User: Which surface of the bacterial RNA-binding protein KhpA does this 70-residue minibinder cover?

Target: MTQTVQATLEKLVKALVEHPEEVVITPIEGDGTVVFEVQVNPEDSGKIIGKKGRTINALRTIIRSSANTGTKKVIMELVG

Starting binder: SPEEAKEALFVIADVALEVKKNDLNLSEDEILALIEERFRKKYGRPVTPEQKAFNRVLVERFVAIFRAQQ

Co-folded model of the target and the binder:
């Protein structure tokens, strides 16, 4: 489950940026929660966030929908 | 392209919220059809063949996660 969500998120983020080779996703597992920390080239941060956060919220919606029938809550954070 | 990926992402996210909020029980094909309808409504043009393939891969991975709970 975690690896499948991670792979899907990675593919989505790489499709949105100019430097897909610099995309790194780090899963951090806790009690009933998995946080996916997403690192991108600093020039790509705005592309992931989007106007008024619309892009990053859409990403959060998709991964939450894919994982929310499982046993863990899934959270995405853009770091760096 | 990044722009086409962003457009697809927005529509898929909107559909995912709609399906979840209304507790809809749609098949993969029904989800894909809804995505294509919402895309046409939002952007005023039909999805391209390349976009269809992209949407199908995303829907299959998300739906397959739910169905592969064994």
């Amino acid at each position: 489950m975690t690896q499948t969500v991670q792979a899907t998120l990675e593919k989505l983020v790489k499709a949105l940026v100019e430097h897909p080779e610099e995309v790194v996703i780090t899963p951090i597992e806790g009690d009933g929660t998995v946080v996916f920390e997403v690192q991108v080239n600093p020039e790509d941060s705005g592309k992931i966030i989007g106007k008024k956060g619309r892009t990053i919220n859409a990403l959060r919606t998709i991964i939450r929908s894919s994982a929310n029938t499982g046993t863990k809550k899934v959270i995405m954070e853009l770091v760096g | 392209s990044p722009e086409e990926a962003k457009e697809a992402l927005f529509v898929i996210a909107d559909v995912a919220l709609e399906v979840k909020k209304n507790d809809l029980n749609l098949s993969e094909d029904e989800i894909l059809a809804l995505i294509e309808e919402r895309f046409r409504k939002k952007y005023g043009r039909p999805v391209t063949p390349e976009q269809k393939a992209f949407n199908r891969v995303l829907v299959e991975r998300f739906v397959a996660i739910f169905r592969a709970q064994q």

Expert: It covers a largely helical face, where the target's Leu12, Ala15, Leu16, Ala58, Leu59 and Ile62 form a hydrophobic patch with polar neighbors. Binder helices 1 and 3 lie against it. All structures and binding outcomes here are computed, not measured.

User: Take the best design so far as the parent sequence each time. Binder Arg61 sits near the target's like-charged Lys11, and Phe66 rests on target Ser65 and Thr69. Would Arg61 to Leu with Phe66 to Trp likely compromise the hold?

Expert: Yes, the predicted hold is weaker, and no reliable pose emerges. Any relief of charge repulsion seems outweighed, but neither change can be blamed alone.

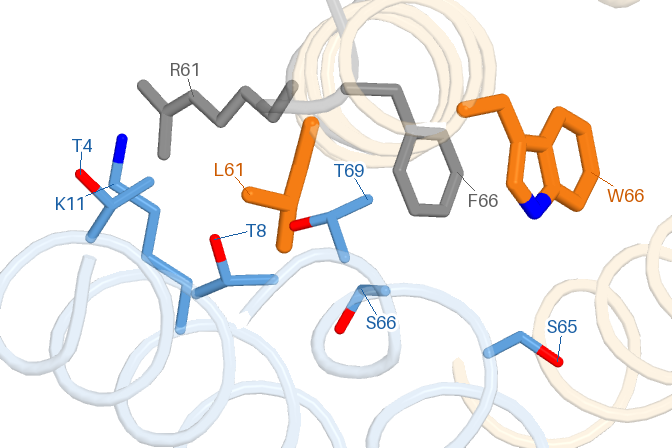
Arg61 to Leu and Phe66 to Trp, old side chains gray and new orange, with target residues including Lys11, Ser65 and Thr69 in blue. Throughout, dashed lines are the polar contacts of just the one model drawn; some don't hold up in repeat predictions, and the text doesn't count them.

User: Leu9, in binder helix 1, nestles among target Leu16, Ala58, Leu59 and Ile62. Is the Leu9 to Lys design expected to bind worse?

Expert: Yes, worse, with no dependable placement predicted. Burying a charge in that hydrophobic patch is probably costly.

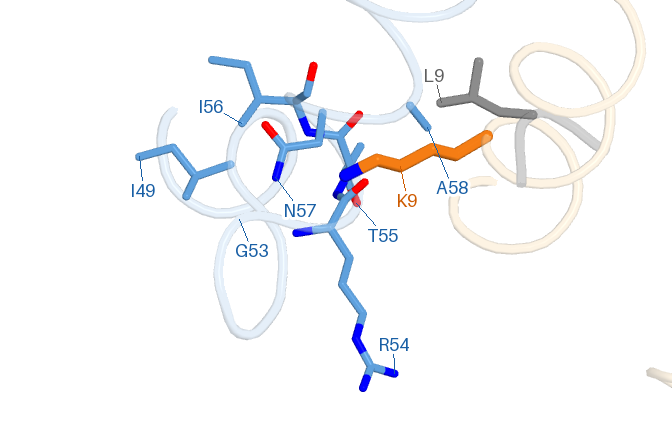
Leu9 to Lys, overlaid on the parent's pose, near target Arg54, Thr55 and Ala58.

User: Binder Ile12, in the same helix, leans on target Ile62. Claim: Ile12 to Gln leaves predicted binding about equal. True or false?

Expert: False; it is predicted to bind far better and becomes the parent sequence. Gln12 only grazes target Leu12 and Ile62, while binder Leu58 gains contact with Ile62 and binder Phe66 leaves target Ser65. Isoleucine's bulk may have kept the helices from settling.

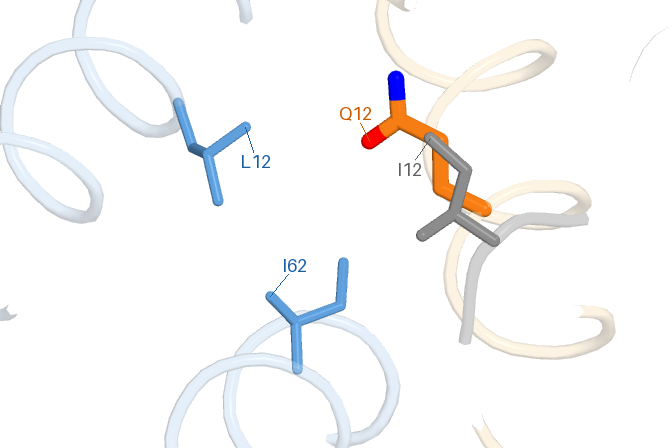
Ile12 to Gln beside target Leu12 and Ile62.

User: Ala5, early in binder helix 1, sits against target Ala15. Would Ala5 to Gly strengthen the grip?

Expert: No, the predicted grip weakens greatly, and the pose is uncertain. Glycine removes the contacting methyl group and may also loosen the helix.

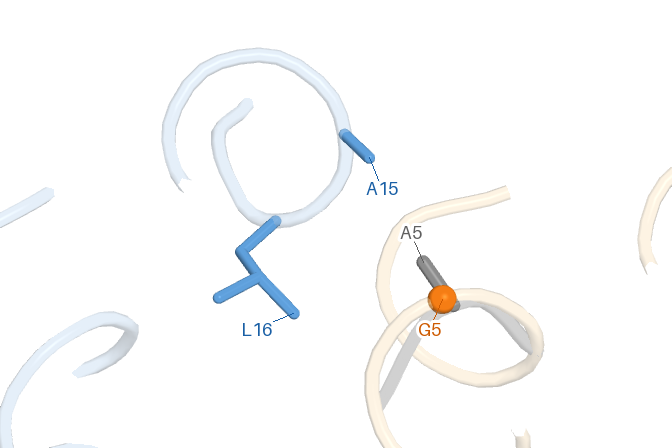
Ala5 to Gly beside target Ala15 and Leu16.

User: Next door, binder Lys6 just brushes target Leu16 and Thr55. Would Lys6 to Met likely compromise the hold?

Expert: Yes, severely in the prediction, leaving no trustworthy pose. Such light contacts don't explain the loss, though the charge may matter.

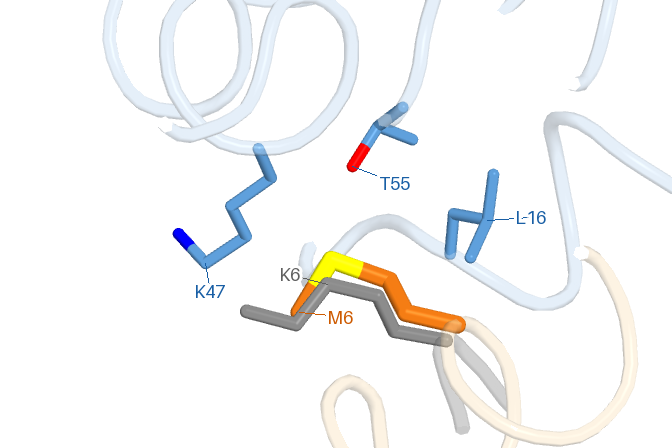
Lys6 to Met with target Leu16, Lys47 and Thr55.

User: Back at binder Ala5, against target Ala15, is the Ala5 to Ser design expected to bind worse?

Expert: Yes, far worse by prediction. Serine keeps that contact and hydrogen-bonds to Ala15's backbone, but binder Leu58 and Gln69 lose target Ile62 and Thr69, respectively. Accommodating the hydroxyl may shift the binder, costing more than the bond returns.

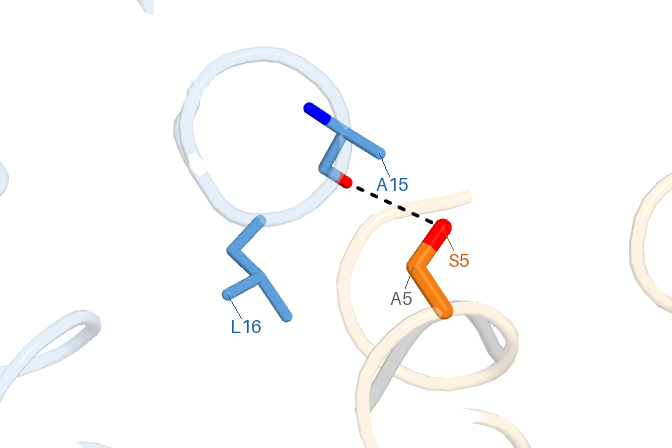
Ala5 to Ser beside target Ala15 and Leu16.

User: Lys20, in binder helix 1, lightly touches target Arg64 and Ser65. Claim: Lys20 to Met leaves predicted binding about equal. True or false?

Expert: False; computed binding is far worse, with no convincing pose. The contacts offer no clear reason.

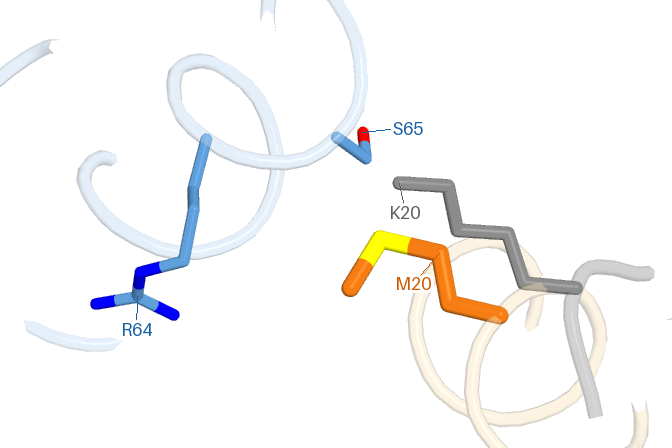
Lys20 to Met near target Arg64 and Ser65.

User: Phe10, in binder helix 1, lies across target Arg54, Thr55 and Ala58. Would Phe10 to Tyr strengthen the grip?

Expert: No, predicted binding stays roughly where it was, so Phe10 remains. Tyrosine contacts Arg54 and Thr55 and hydrogen-bonds to the latter, while binder Ile65 gains target Ser65. The shared aromatic ring probably does most of the work.

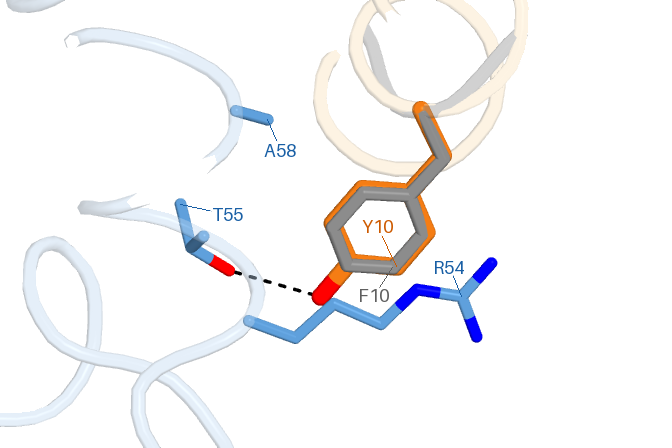
Phe10 to Tyr with target Arg54, Thr55 and Ala58.

User: Phe54, in binder helix 3, covers target Leu12 and Ala15. Would Phe54 to Val likely compromise the hold?

Expert: Yes, the modelled hold is much weaker. Valine only skims Leu12 and seems too short to cover this hydrophobic spot.

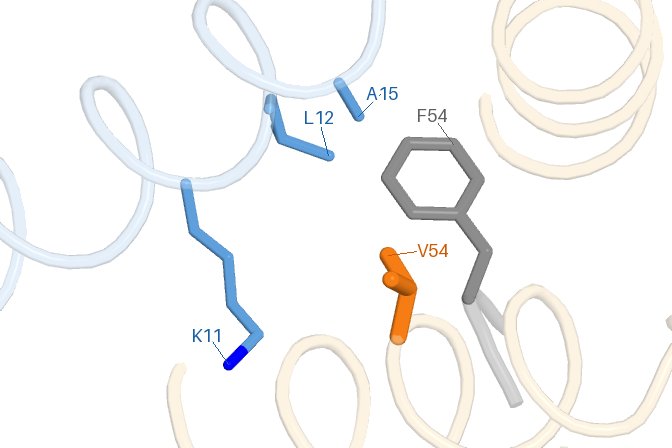
Phe54 to Val near target Lys11, Leu12 and Ala15.

User: With binder Phe10 still on target Arg54, Thr55 and Ala58, is the Phe10 to Leu design expected to bind worse?

Expert: Yes, far worse, with no reliable pose predicted. Hydrophobicity alone appears insufficient; a flat ring may fit better along the arginine.

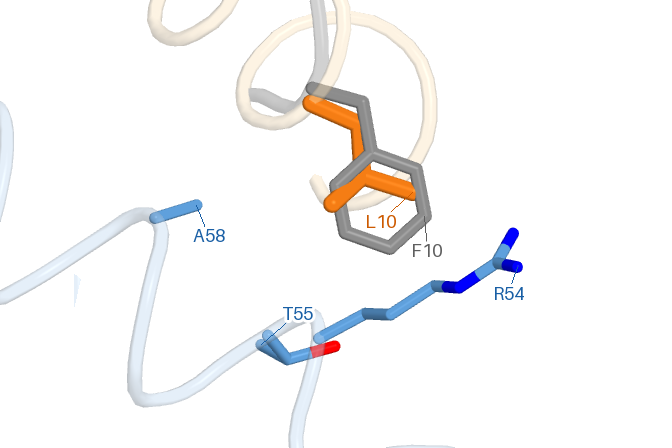
Phe10 to Leu with target Arg54, Thr55 and Ala58.

User: In binder helix 3, Arg61 remains near target Lys11, and Phe66 now lacks a steady contact. Claim: Arg61 to Gly with Phe66 to Lys leaves predicted binding about equal. True or false?

Expert: False; predicted binding improves, and both changes enter the parent sequence. Gly61 grazes target Thr4 and Thr8, and Lys66 finds no stable partner. Binder Ile65 gains target Val5, while binder Leu9 loses target Leu12. Less repulsion or crowding at position 61 could help, but the two effects can't be separated.

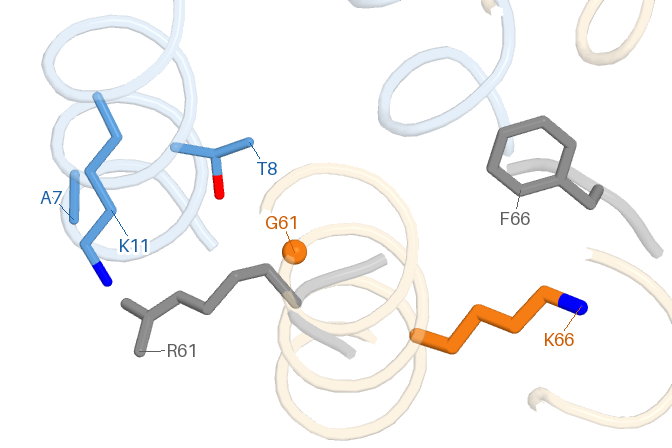
Arg61 to Gly and Phe66 to Lys, with target Ala7, Thr8 and Lys11.

User: Binder Phe10 now rests on target Arg54 and Ala58. Would Phe10 to Ala strengthen the grip?

Expert: No, it sharply weakens the predicted grip and leaves the placement uncertain. A methyl group presumably cannot replace the ring's broad surface.

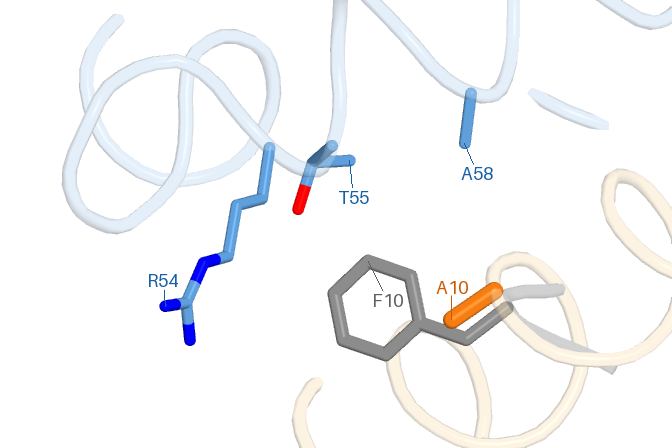
Phe10 to Ala with target Arg54, Thr55 and Ala58.

User: Leu58, in binder helix 3, meets target Ile62. Would Leu58 to Phe likely compromise the hold?

Expert: Unlikely; the hold is predicted to tighten greatly, making this the parent sequence. Phe58 keeps that contact, and binder Ala16, Phe62 and Ile65 gain target Ile62, Ser65 and Thr8, respectively. The larger ring may fill space and seat both helices better.

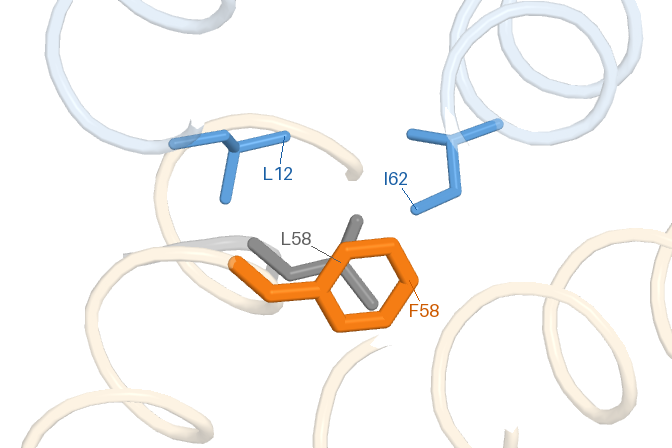
Leu58 to Phe beside target Leu12 and Ile62.

User: Further along, binder Ile65 contacts target Thr4, Val5, Thr8 and Ser66, and binder Lys66 also meets that serine. Is Ile65 to Val with Lys66 to Trp expected to bind worse?

Expert: Yes, the prediction is worse. Val65 trades target Thr8 for Ala67, and Trp66 hardly reaches Ser66. Either the shortened side chain or the poorly engaged ring could be responsible.

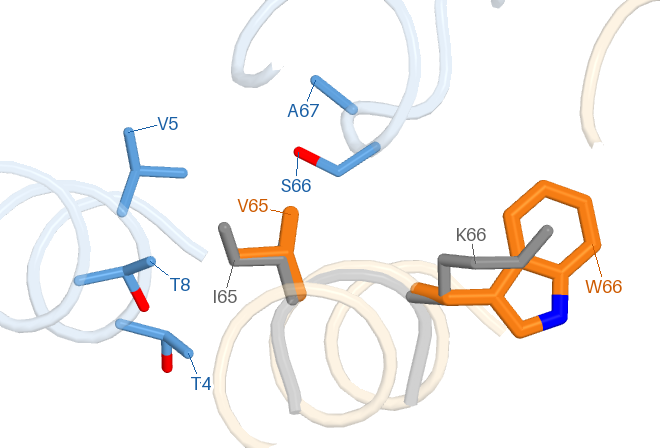
Ile65 to Val and Lys66 to Trp, with target Thr4, Val5, Thr8, Ser66 and Ala67.

User: Gln69, ending binder helix 3, touches target Met1, Ala67 and Asn68, and hydrogen-bonds to Thr71 and the backbone of Ser66 and Asn68. Claim: Gln69 to Asn leaves predicted binding about equal. True or false?

Expert: True, the predictions are similar, and Gln69 stays. Asn69 touches target Ala67 and bonds to the Ser66 and Ala67 backbone, while binder Ile65 also gains Ala67. The shorter amide apparently finds comparable partners.

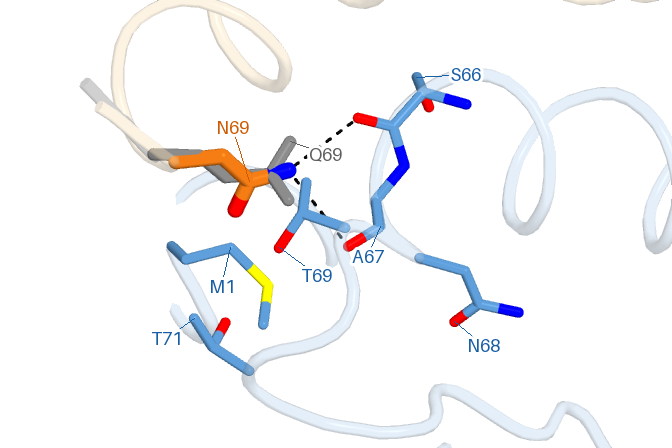
Gln69 to Asn with target Met1, Ser66, Ala67, Asn68 and Thr71.

User: Binder Gln12 only grazes target Leu12 and Ile62. Would Gln12 to Val strengthen the grip?

Expert: No, computed binding hardly moves, so Gln12 stays. Valine rests on Ile62. Binder Leu9 and Phe10 gain target Thr55, and binder Val57 gains target Leu12, but binder Leu9, Phe62 and Ile65 lose target Ile62, Ser65 and Thr8, respectively. These shifts may cancel, and isoleucine's drawback looks more like fit than hydrophobicity.

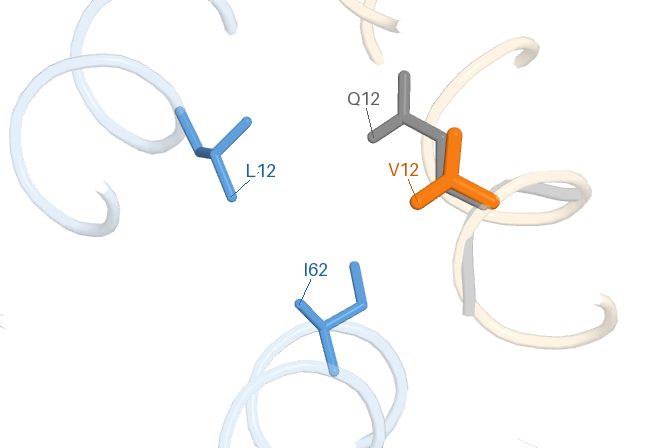
Gln12 to Val beside target Leu12 and Ile62.

User: Binder Lys66 lies against target Ser66. Would Lys66 to Gln likely compromise the hold?

Expert: Unlikely; the predicted hold is about the same, and Lys66 is kept. Glutamine only brushes the serine, suggesting that neither this contact nor the charge contributes much.

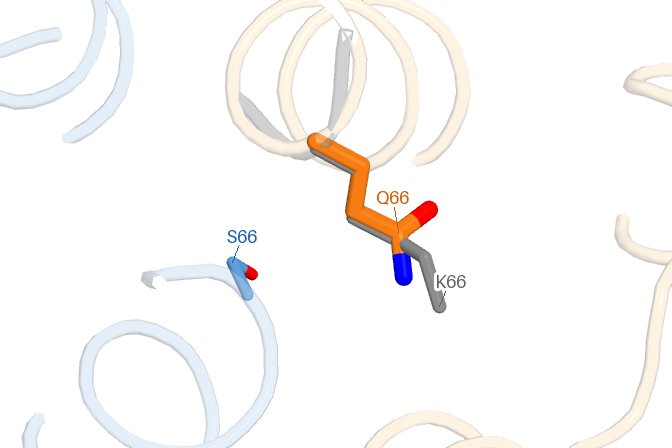
Lys66 to Gln beside target Ser66.

User: Binder Gly61 scarcely reaches target Thr8. Is the Gly61 to Ser design expected to bind worse?

Expert: Yes, predicted binding is worse, although serine makes fuller contact with Thr8. Even a small side chain may hinder the helices' close approach.

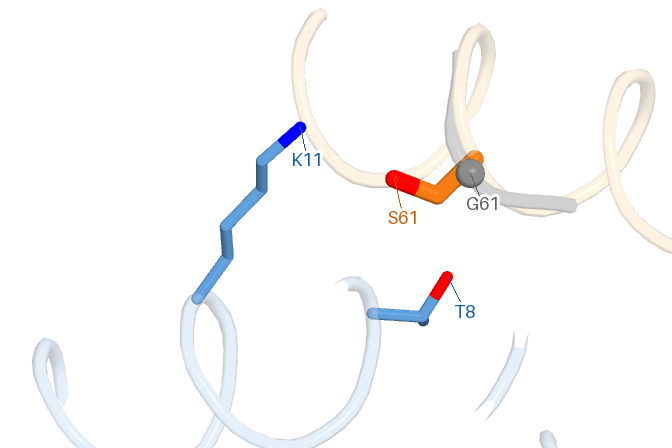
Gly61 to Ser near target Thr8 and Lys11.

User: Binder Leu9 sits among target Leu16, Ala58, Leu59 and Ile62, while binder Gln69 bonds to target Ser66, Asn68 and Thr71. Would Leu9 to Gly with Gln69 to Thr strengthen the grip?

Expert: No, the predicted grip is far weaker, with no dependable pose. Glycine probably leaves a cavity and threonine may miss the hydrogen bonds, but their shares are unknown.

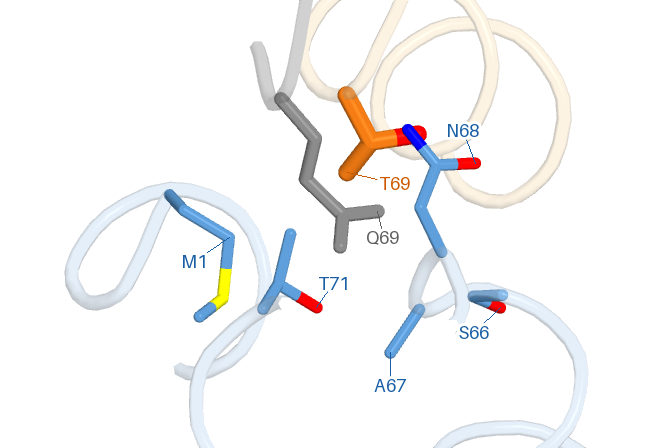
Leu9 to Gly and Gln69 to Thr, overlaid on the parent's pose, with target Met1, Ser66, Ala67, Asn68 and Thr71.

User: Which design comes out best, and what does this target want?

Expert: The best carries Ile12 to Gln, Leu58 to Phe, Arg61 to Gly and Phe66 to Lys, and is predicted to bind far better than the start, with a confidently modelled interface.

Best design: SPEEAKEALFVQADVALEVKKNDLNLSEDEILALIEERFRKKYGRPVTPEQKAFNRVFVEGFVAIKRAQQ

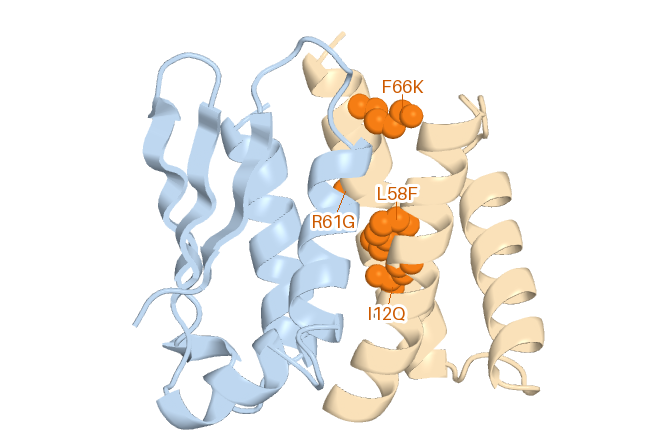
The final complex, target pale blue and binder pale orange, with side chains that differ from the start as orange spheres.

The predictions favor hydrophobic cover of the target's central patch by binder Leu9, Phe54 and Phe58, with alanine at position 5 and an aromatic ring at 10. Along binder helix 3, they favor glycine at 61, with Ile65 bridging two target helices and an amide at 69 bonding to the target backbone. Binder position 12 accepts Gln or Val, and 66 accepts Lys or Gln. They disfavor isoleucine at 12, lysine at 9, smaller replacements for the rings at 10, 54 and 58, and methionine in place of binder Lys6 or Lys20.